# A minibinder against a MaoC-like domain

The binder covers a surface of an actinomycete MaoC-like domain-containing protein where an exposed strand edge runs beside hydrophobic helix faces bordered by charged residues. Every structure here is predicted, and every binding outcome is inferred from those models, not measured.

Target sequence: MTGDTSSRSISQEQINAFGLASGGTGLIHTDPEYARRTKFGAPLVQGLYLFALVERQLAERDPKWAERGVLEATFVGPVKAGEEFHVEITDDADDADQTGRVLVRASTPEGEAIAGSAWLRSR

Starting binder, 68 residues: MAIRFFVADAQEALEALREAAKNGKVRVDYGDPPDDAAFRFLVEIVEAIERRYPEGKADEDLAALVRQ

Computed backbone of the complex, before any changes:
């Protein structure tokens, strides 16, 4: 059974650029002084940035995913600028293999960030 | 909880995804080119950002990537 994992950090420059391109420009992402005053103490990566990284990893794992895939995920915790962001995709051994279901888990050293699953639908 | 959407263009898809994420859960079905436009757009943005700002993967050797 093959797992697929990745790790990276996302810099403030990358966060700012993603905000300009995607519209995710809230102060919690783009203004370090504002973010310092929040309970997080640092700017946060946009959820859609993180979602795009998961999407890319799924597509790299299985080319048919982009044609017939379903991704269902919950944002369960924050990711701060510069934190290590780890994504793990594992086969779901408890499900019927006809769908190809995988579990998606992403985390930082401080906790879980994304929990979800993905599968290939039949036509 | 999960939100399915048809997407006529990337901006509509981004708006729908932002709205869905307010509830903490997002679902996207692929298999129809209009349905996946937002995710293609998002991935293209991330790839462009990584080319412009090549920091990121903690365990990746940038010198090895360049030698390709």
């Amino acid at each position: 059974m093959t797992g697929d994992t990745s790790s990276r950090s996302i810099s403030q420059e990358q966060i700012n650029a993603f905000g300009l391109a995607s519209g995710g420009t809230g102060l919690i992402h783009t203004d370090p002084e504002y973010a310092r005053r929040t309970k997080f103490g640092a700017p946060l990566v946009q959820g859609l940035y993180l979602f795009a990284l998961v999407e890319r990893q799924l597509a790299e794992r299985d080319p048919k995913w982009a044609e017939r895939g379903v991704l269902e995920a919950t944002f369960v915790g924050p990711v701060k600028a510069g934190e290590e962001f780890h994504v793990e995709i594992t086969d779901d051994a408890d499900d019927a293999d006809q769908t190809g279901r995988v579990l998606v888990r992403a985390s930082t050293p401080e906790g879980e960030a994304i929990a979800g699953s993905a599968w290939l639908r039949s036509r | 909880m999960a939100i399915r959407f048809f997407v006529a263009d990337a901006q509509e898809a981004l708006e729908a995804l932002r709205e869905a994420a307010k509830n903490g859960k997002v679902r996207v079905d692929y298999g129809d080119p209009p349905d996946d436009a937002a995710f293609r757009f998002l991935v293209e943005i991330v790839e462009a950002i990584e080319r412009r700002y090549p920091e990121g993967k903690a365990d990746e050797d940038l010198a090895a990537l360049v030698r390709q």

The binder's first strand pairs with the target's strand around Leu71 and Ala73, while its first two helices rest against target residues including Phe18, Leu48 and Phe51. Mutations are always in the binder. Each mutant is made from and compared with the reference, the best design so far.

## Gly24→Gln/Val28→Tyr/Leu42→Val

Is predicted binding up, down or flat after Gly24→Gln/Val28→Tyr/Leu42→Val?

Down, with no reliable pose. In the reference, binder Gly24 and Val28 form backbone hydrogen bonds with target Phe75 and Leu71. Val28 also packs against target Phe51, and binder Leu42 against target Phe18 and Leu48. Tyrosine may crowd the strand pairing, or valine may underfill the helix contact, but the effects cannot be separated.

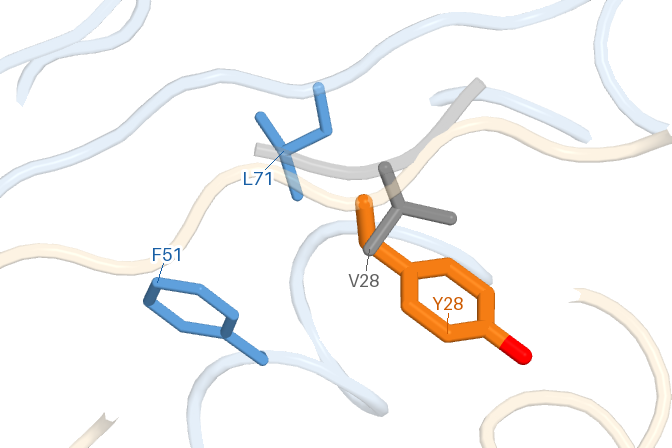
Val28→Tyr beside target Phe51 and Leu71, with the old side chain gray, the new one orange and target residues blue. Only one of the repeated predictions is pictured each time, with dashes for its possible hydrogen bonds; a bond that most other predictions lack is treated as absent in the text.

## Ala2→Tyr/Tyr30→Pro/Tyr53→Asp

Would the Ala2→Tyr/Tyr30→Pro/Tyr53→Asp mutant be expected to lose grip?

Yes, its predicted grip loosens and its placement becomes uncertain. Binder Tyr30 hydrogen-bonds to target Glu55 and pairs its backbone with target Gly69. Proline lacks both the hydroxyl and a backbone NH, making it a plausible culprit. However, the mutant also gives up binder Tyr53, which lies against target Glu13 and Ala17. Binder Ala2 has no lasting contact.

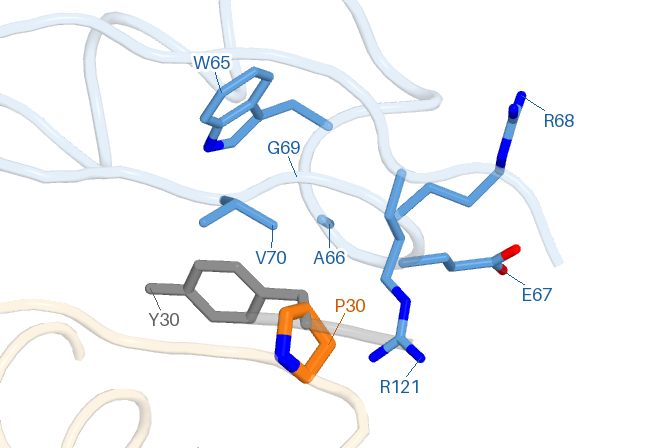
Tyr30→Pro with target Trp65, Ala66, Gly69 and Arg121.

## Val46→Trp

How does Val46→Trp compare with the reference?

It probably underperforms, and the model cannot dock it convincingly. Binder Val46, on the second helix, nestles against target Phe18 and Tyr49. Tryptophan is also hydrophobic, but its double ring is likely too large for this space.

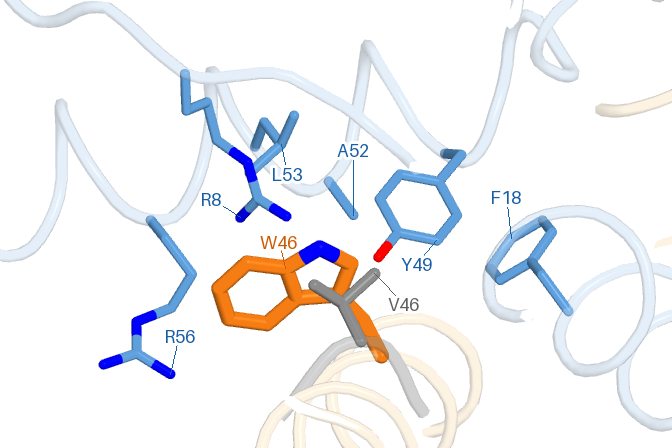
Val46→Trp among target Phe18, Tyr49, Ala52 and Leu53.

## Arg27→Gln

Does predicted binding rise, fall or hold after Arg27→Gln?

It falls, leaving no dependable pose. On the pairing strand, binder Arg27 lies across target Val70 and Glu72. Glutamine is shorter and neutral, so it may lose both packing and attraction to the acidic glutamate.

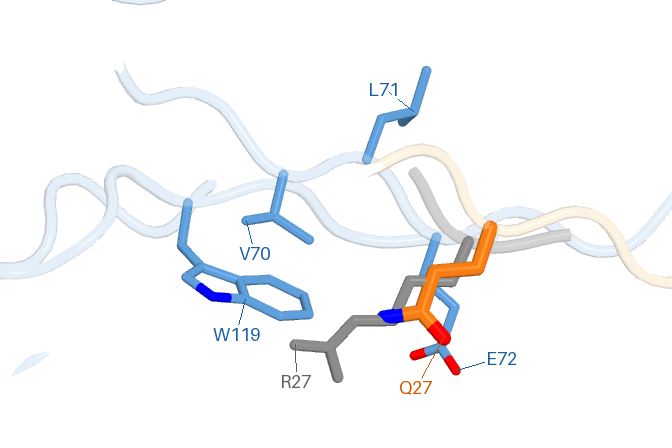
Arg27→Gln near target Val70, Leu71, Glu72 and Trp119.

## Glu50→Arg

Would Glu50→Arg loosen the modelled grip?

Yes, greatly, and no clear binding mode remains. Binder Glu50, late in the second helix, forms salt bridges with target Arg8 and Arg56. Reversing its charge presumably replaces that attraction with repulsion.

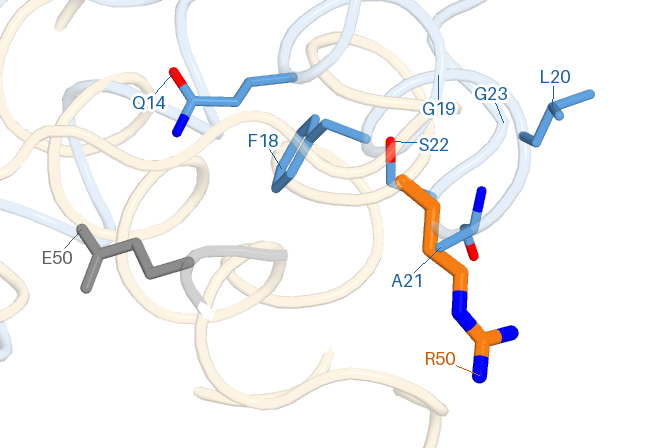
Glu50→Arg overlaid on the reference pose, with target Gln14, Phe18, Ala21 and Ser22 drawn.

## Gly24→Ala/Lys25→Arg/Arg27→Tyr

How does Gly24→Ala/Lys25→Arg/Arg27→Tyr fare against the reference?

It probably underperforms, with its position unresolved. Binder Gly24 bonds to the backbone of target Phe75, Lys25 forms a salt bridge with target Glu72, and Arg27 packs on that same glutamate. Arginine preserves the charge at 25, whereas tyrosine removes it at 27. That echoes Arg27→Gln, although the other mutations may contribute.

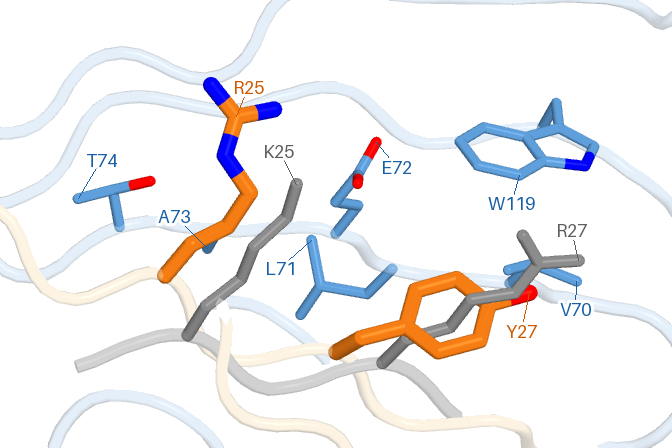
Arg27→Tyr and Lys25→Arg along target Val70 to Thr74, with target Trp119.

## Ala21→Val/Phe39→Ala/Tyr53→Glu

Is predicted binding up, down or flat after Ala21→Val/Phe39→Ala/Tyr53→Glu?

Up, and this mutant becomes the reference. On the first helix, binder Val21 keeps alanine's contact with target Phe75 and also reaches target Gly47. On the second, Ala39 still touches target Phe51 but no longer Glu55. Binder Glu53 gives up tyrosine's contacts with target Glu13, Gln14 and Ala17.

Elsewhere, binder Leu17 gains target Phe51, binder Val26 packs on target Ala73, and the salt bridge with target Glu72 passes from binder Lys25 to Arg27. The binder may be settling more snugly, but no single mutation can take the credit.

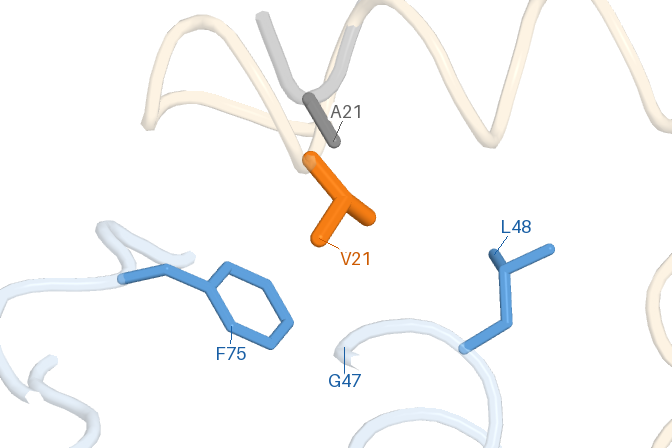
Ala21→Val beside target Gly47, Leu48 and Phe75.

## Leu17→Val

Would the Leu17→Val mutant be predicted to lose grip?

Yes, it holds less well in the model. From the first helix, binder Leu17 reaches target Leu48 and Phe51, whereas valine only grazes target Ser22. Binder Val26 loses its packing on target Ala73, and Arg27 its salt bridge with target Glu72. New contacts from binder Leu14 to target Ser22 and binder Val46 to target Ala52 do not compensate. Leucine's reach appears to help seat the binder.

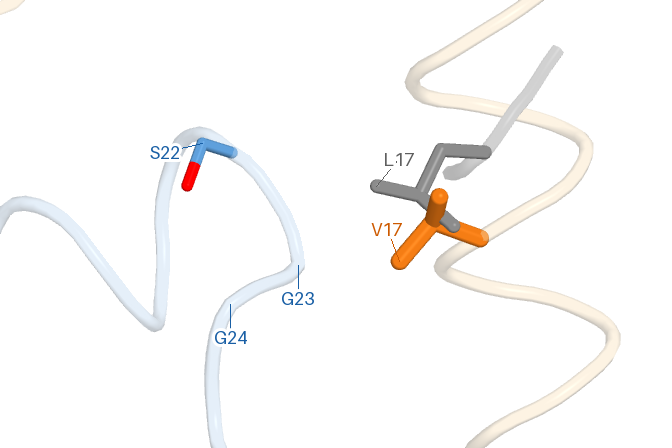
Leu17→Val near target Ser22, Gly23 and Gly24, with the reference binder overlaid on the mutant's pose.

## Lys25→Arg/Tyr30→Ser/Val66→Pro

How does Lys25→Arg/Tyr30→Ser/Val66→Pro measure up to the reference?

It probably falls far short, and no trustworthy complex emerges. Binder Lys25 now only brushes the target. Serine at 30 is likely too short to reach target Glu55 or cover Trp65 and Ala66 as tyrosine does. Proline could also distort the third helix, where binder Val66 touches target Ala21.

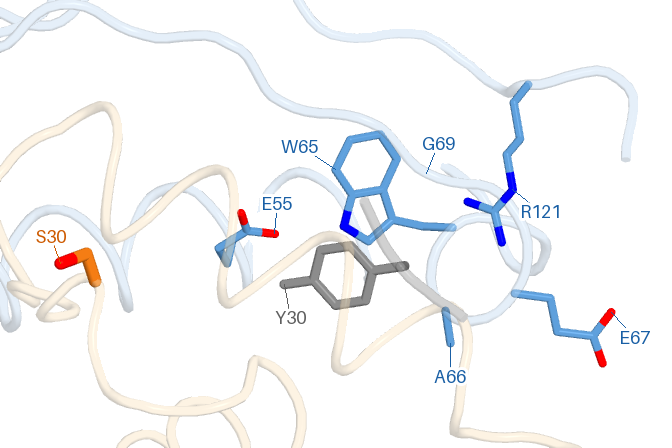
Tyr30→Ser overlaid on the reference pose, near target Glu55, Trp65, Ala66 and Gly69.

## Arg18→Phe/Ile49→Asn/Leu62→Met

Which way does predicted binding move after Arg18→Phe/Ile49→Asn/Leu62→Met?

Sharply down, with no settled pose. Binder Arg18 hydrogen-bonds to the backbone of target Ser22, which a phenylalanine side chain cannot do. Asparagine puts a polar group where binder Ile49 packs against target Gln14, Ala17 and Phe18. Either could be costly, while binder Leu62 has little target contact to lose.

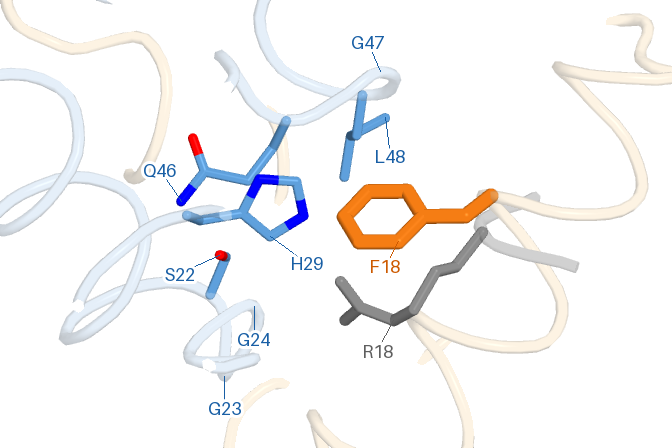
Arg18→Phe near target Ser22, Gly23, Gly47 and Leu48.

## Leu42→Phe

Would Leu42→Phe weaken the predicted hold?

No, it stays about the same, and the reference keeps Leu42. Phenylalanine retains leucine's contacts with target Phe18 and Leu48 but trades Phe51 for Ser22, while binder Val26 slips off target Phe75. This hydrophobic site seems to accept a ring without rewarding it.

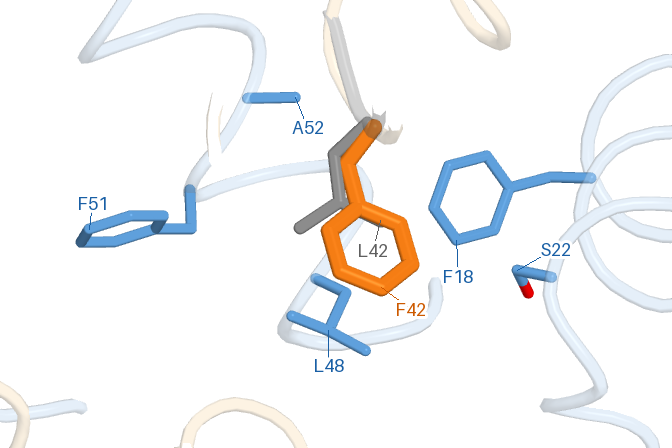
Leu42→Phe among target Phe18, Ser22, Leu48 and Phe51.

## Leu42→Ile/Leu62→Met/Leu65→Val

How does Leu42→Ile/Leu62→Met/Leu65→Val compare with the reference?

It probably does much worse, and the model cannot place it with confidence. Isoleucine branches closer to the backbone than leucine and may fit poorly among target Phe18, Leu48 and Phe51. Binder Leu62 and Leu65 have little or no target contact, though changing them could disturb the binder's fold. Contacts alone do not explain so large a drop.

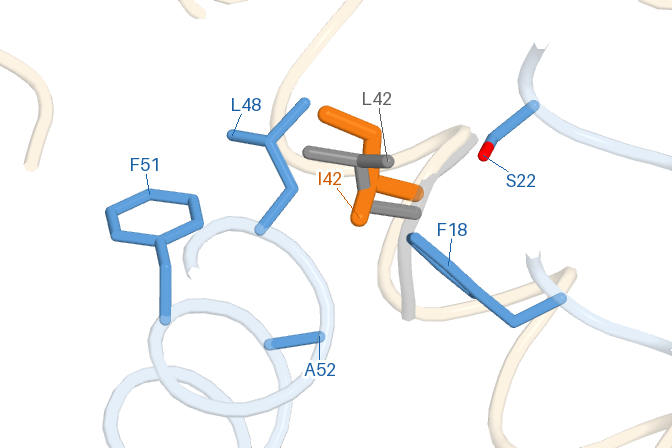
Leu42→Ile with target Phe18, Leu48, Phe51 and Ala52.

## Lys25→Arg/Leu42→Ala/Glu50→Arg

Is predicted binding up, down or flat after Lys25→Arg/Leu42→Ala/Glu50→Arg?

Far down, without a credible pose. Glu50→Arg, which faces target Arg8 and Arg56, is already very damaging alone and could suffice here. Alanine at binder position 42 probably also leaves a hydrophobic gap, but neither its effect nor that of Lys25→Arg is isolated.

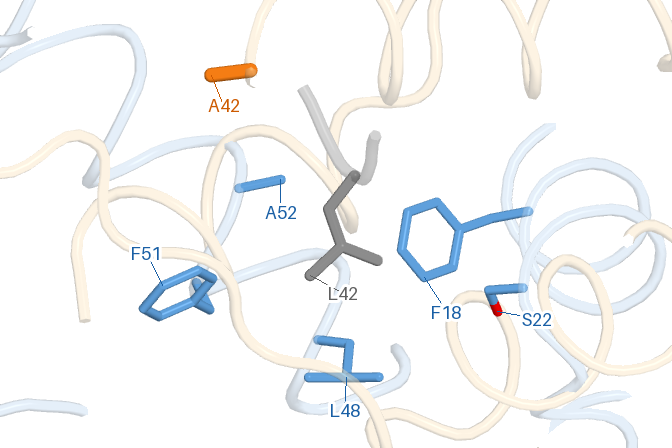
Leu42→Ala overlaid on the reference pose, near target Phe18, Leu48 and Phe51.

## Ile49→Phe

Would the Ile49→Phe mutant be expected to lose grip?

Yes, its modelled grip loosens and its docking becomes doubtful. Binder Ile49 fits against Gln14, Ala17 and Phe18 on a target helix. Phenylalanine is hydrophobic too, so the problem is more likely its broad, rigid shape.

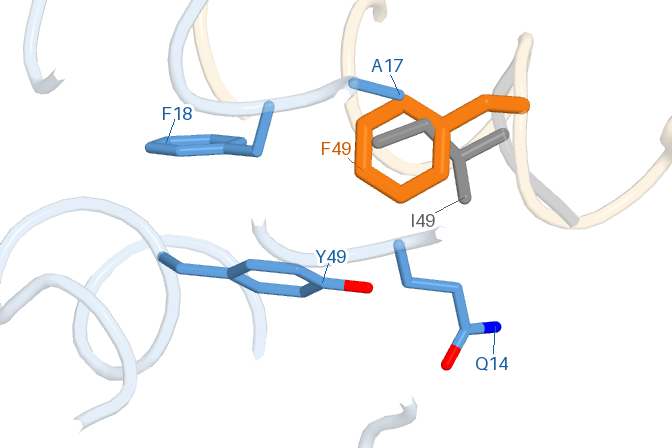
Ile49→Phe beside target Gln14, Ala17, Phe18 and Tyr49.

## Gly24→Ser/Gly31→Ala/Leu65→Thr

How does Gly24→Ser/Gly31→Ala/Leu65→Thr fare against the reference?

It probably matches it, and the mutations are not kept. Binder Ser24 preserves the backbone bond to target Phe75, so glycine is not essential there. Binder position 31 still only skims the target, and 65 stays clear. Binder Asp29 gains a salt bridge with target Arg121, but Tyr30 loses its backbone bond to that arginine, and binder Leu17 and Val26 lose some packing. These shifts may cancel.

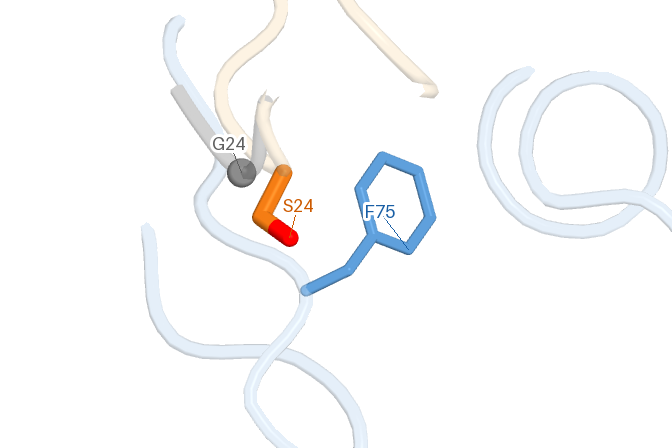
Gly24→Ser next to target Phe75.

## Val21→Ile/Phe41→Gln/Glu50→Lys

Does predicted binding rise, fall or hold after Val21→Ile/Phe41→Gln/Glu50→Lys?

It falls steeply, and no reliable arrangement is found. Lysine at binder position 50 again sets a positive charge against target Arg8 and Arg56, the likeliest cause. Isoleucine might also crowd target Gly47 and Phe75, while binder Phe41 has only a glancing contact with target Ala21.

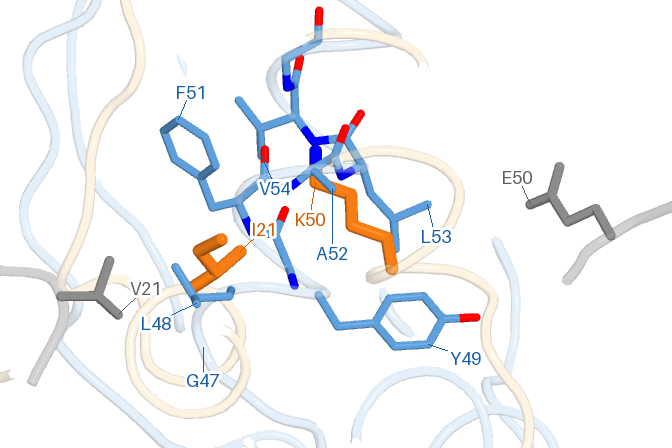
Val21→Ile and Glu50→Lys overlaid on the reference pose, with target Gly47 to Glu55.

## Tyr30→Arg

Would Tyr30→Arg loosen the modelled grip?

No, the predicted grip tightens greatly, and this mutant becomes the reference. In the loop after the pairing strand, binder Arg30 turns tyrosine's hydrogen bond with target Glu55 into a salt bridge. It still packs on target Trp65, Ala66 and Gly69 and keeps the backbone bond to Gly69. Its backbone bond to target Arg121 is lost, while binder Asp29 forms a salt bridge there. Arginine likely suits the site by adding a complementary charge while remaining long enough to pack.

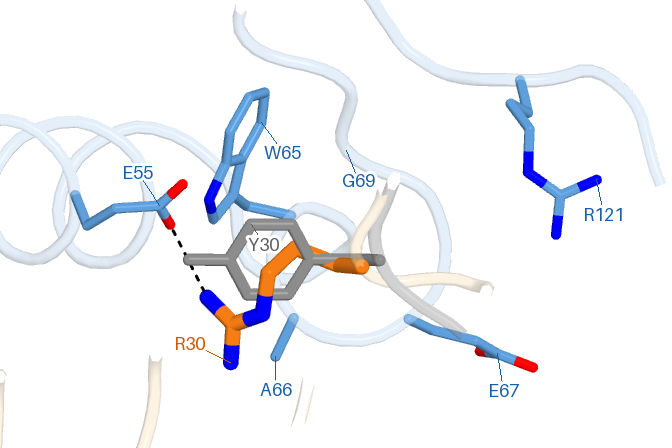
Tyr30→Arg among target Glu55, Trp65, Ala66, Gly69 and Arg121.

## Glu47→Asp/Ala58→Leu/Leu62→Ala

How does Glu47→Asp/Ala58→Leu/Leu62→Ala compare with the reference?

It probably performs about equally, so the reference stands. Binder Asp47 forms a salt bridge with target Arg56, where glutamate only packs. Binder Val46 gains target Ala52 and Leu53, while binder Ala39 loses target Phe51. Binder positions 58 and 62 have no steady target contact before or after. An added salt bridge does not guarantee a predicted gain.

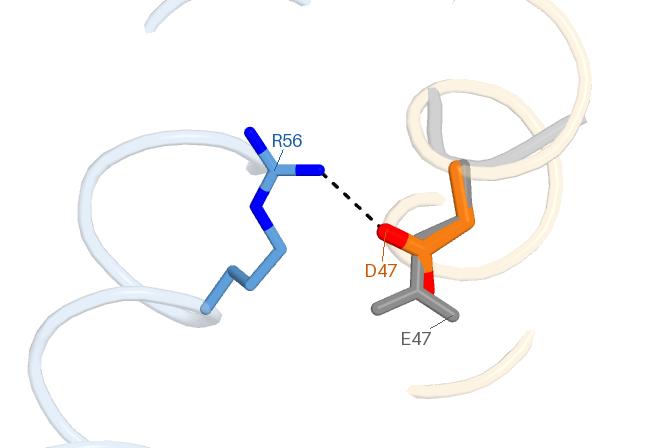
Glu47→Asp beside target Arg56.

## The resulting design

The best design carries Ala21→Val/Tyr30→Arg/Phe39→Ala/Tyr53→Glu. It is predicted to bind far better than the start, with a confidently modelled interface.

Final binder: MAIRFFVADAQEALEALREAVKNGKVRVDRGDPPDDAAARFLVEIVEAIERREPEGKADEDLAALVRQ

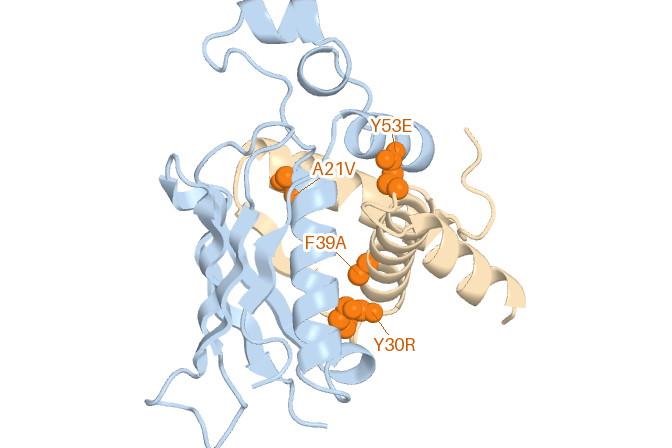
The whole final complex, with the target pale blue, the binder pale orange and side chains that differ from the start as orange spheres.

## What this target wants

The predictions favor a binder whose Gly24, Val26, Val28 and Arg30 pair through their backbones with target Phe75, Ala73, Leu71 and Gly69. Around that strand they favor matched charges: binder Arg30 against target Glu55, and binder Arg27 against target Glu72. On the second helix, binder Glu50 meets target Arg8 and Arg56.

The hydrophobic positions call for a close fit. Binder Leu17 needs the reach to meet target Leu48 and Phe51, position 42 accepts leucine or phenylalanine, and compact Val46 and Ile49 suit the surface around target Phe18. Val21 and Ala39 belong to an improved combination, though their separate worth is unknown.

The models argue against a positive charge at binder position 50, aromatic bulk at 46 or 49, a shorter side chain at 17 and loss of arginine at 27. Proline or serine at 30 and valine, isoleucine or alanine at 42 also look risky, but that evidence comes only from combined mutations.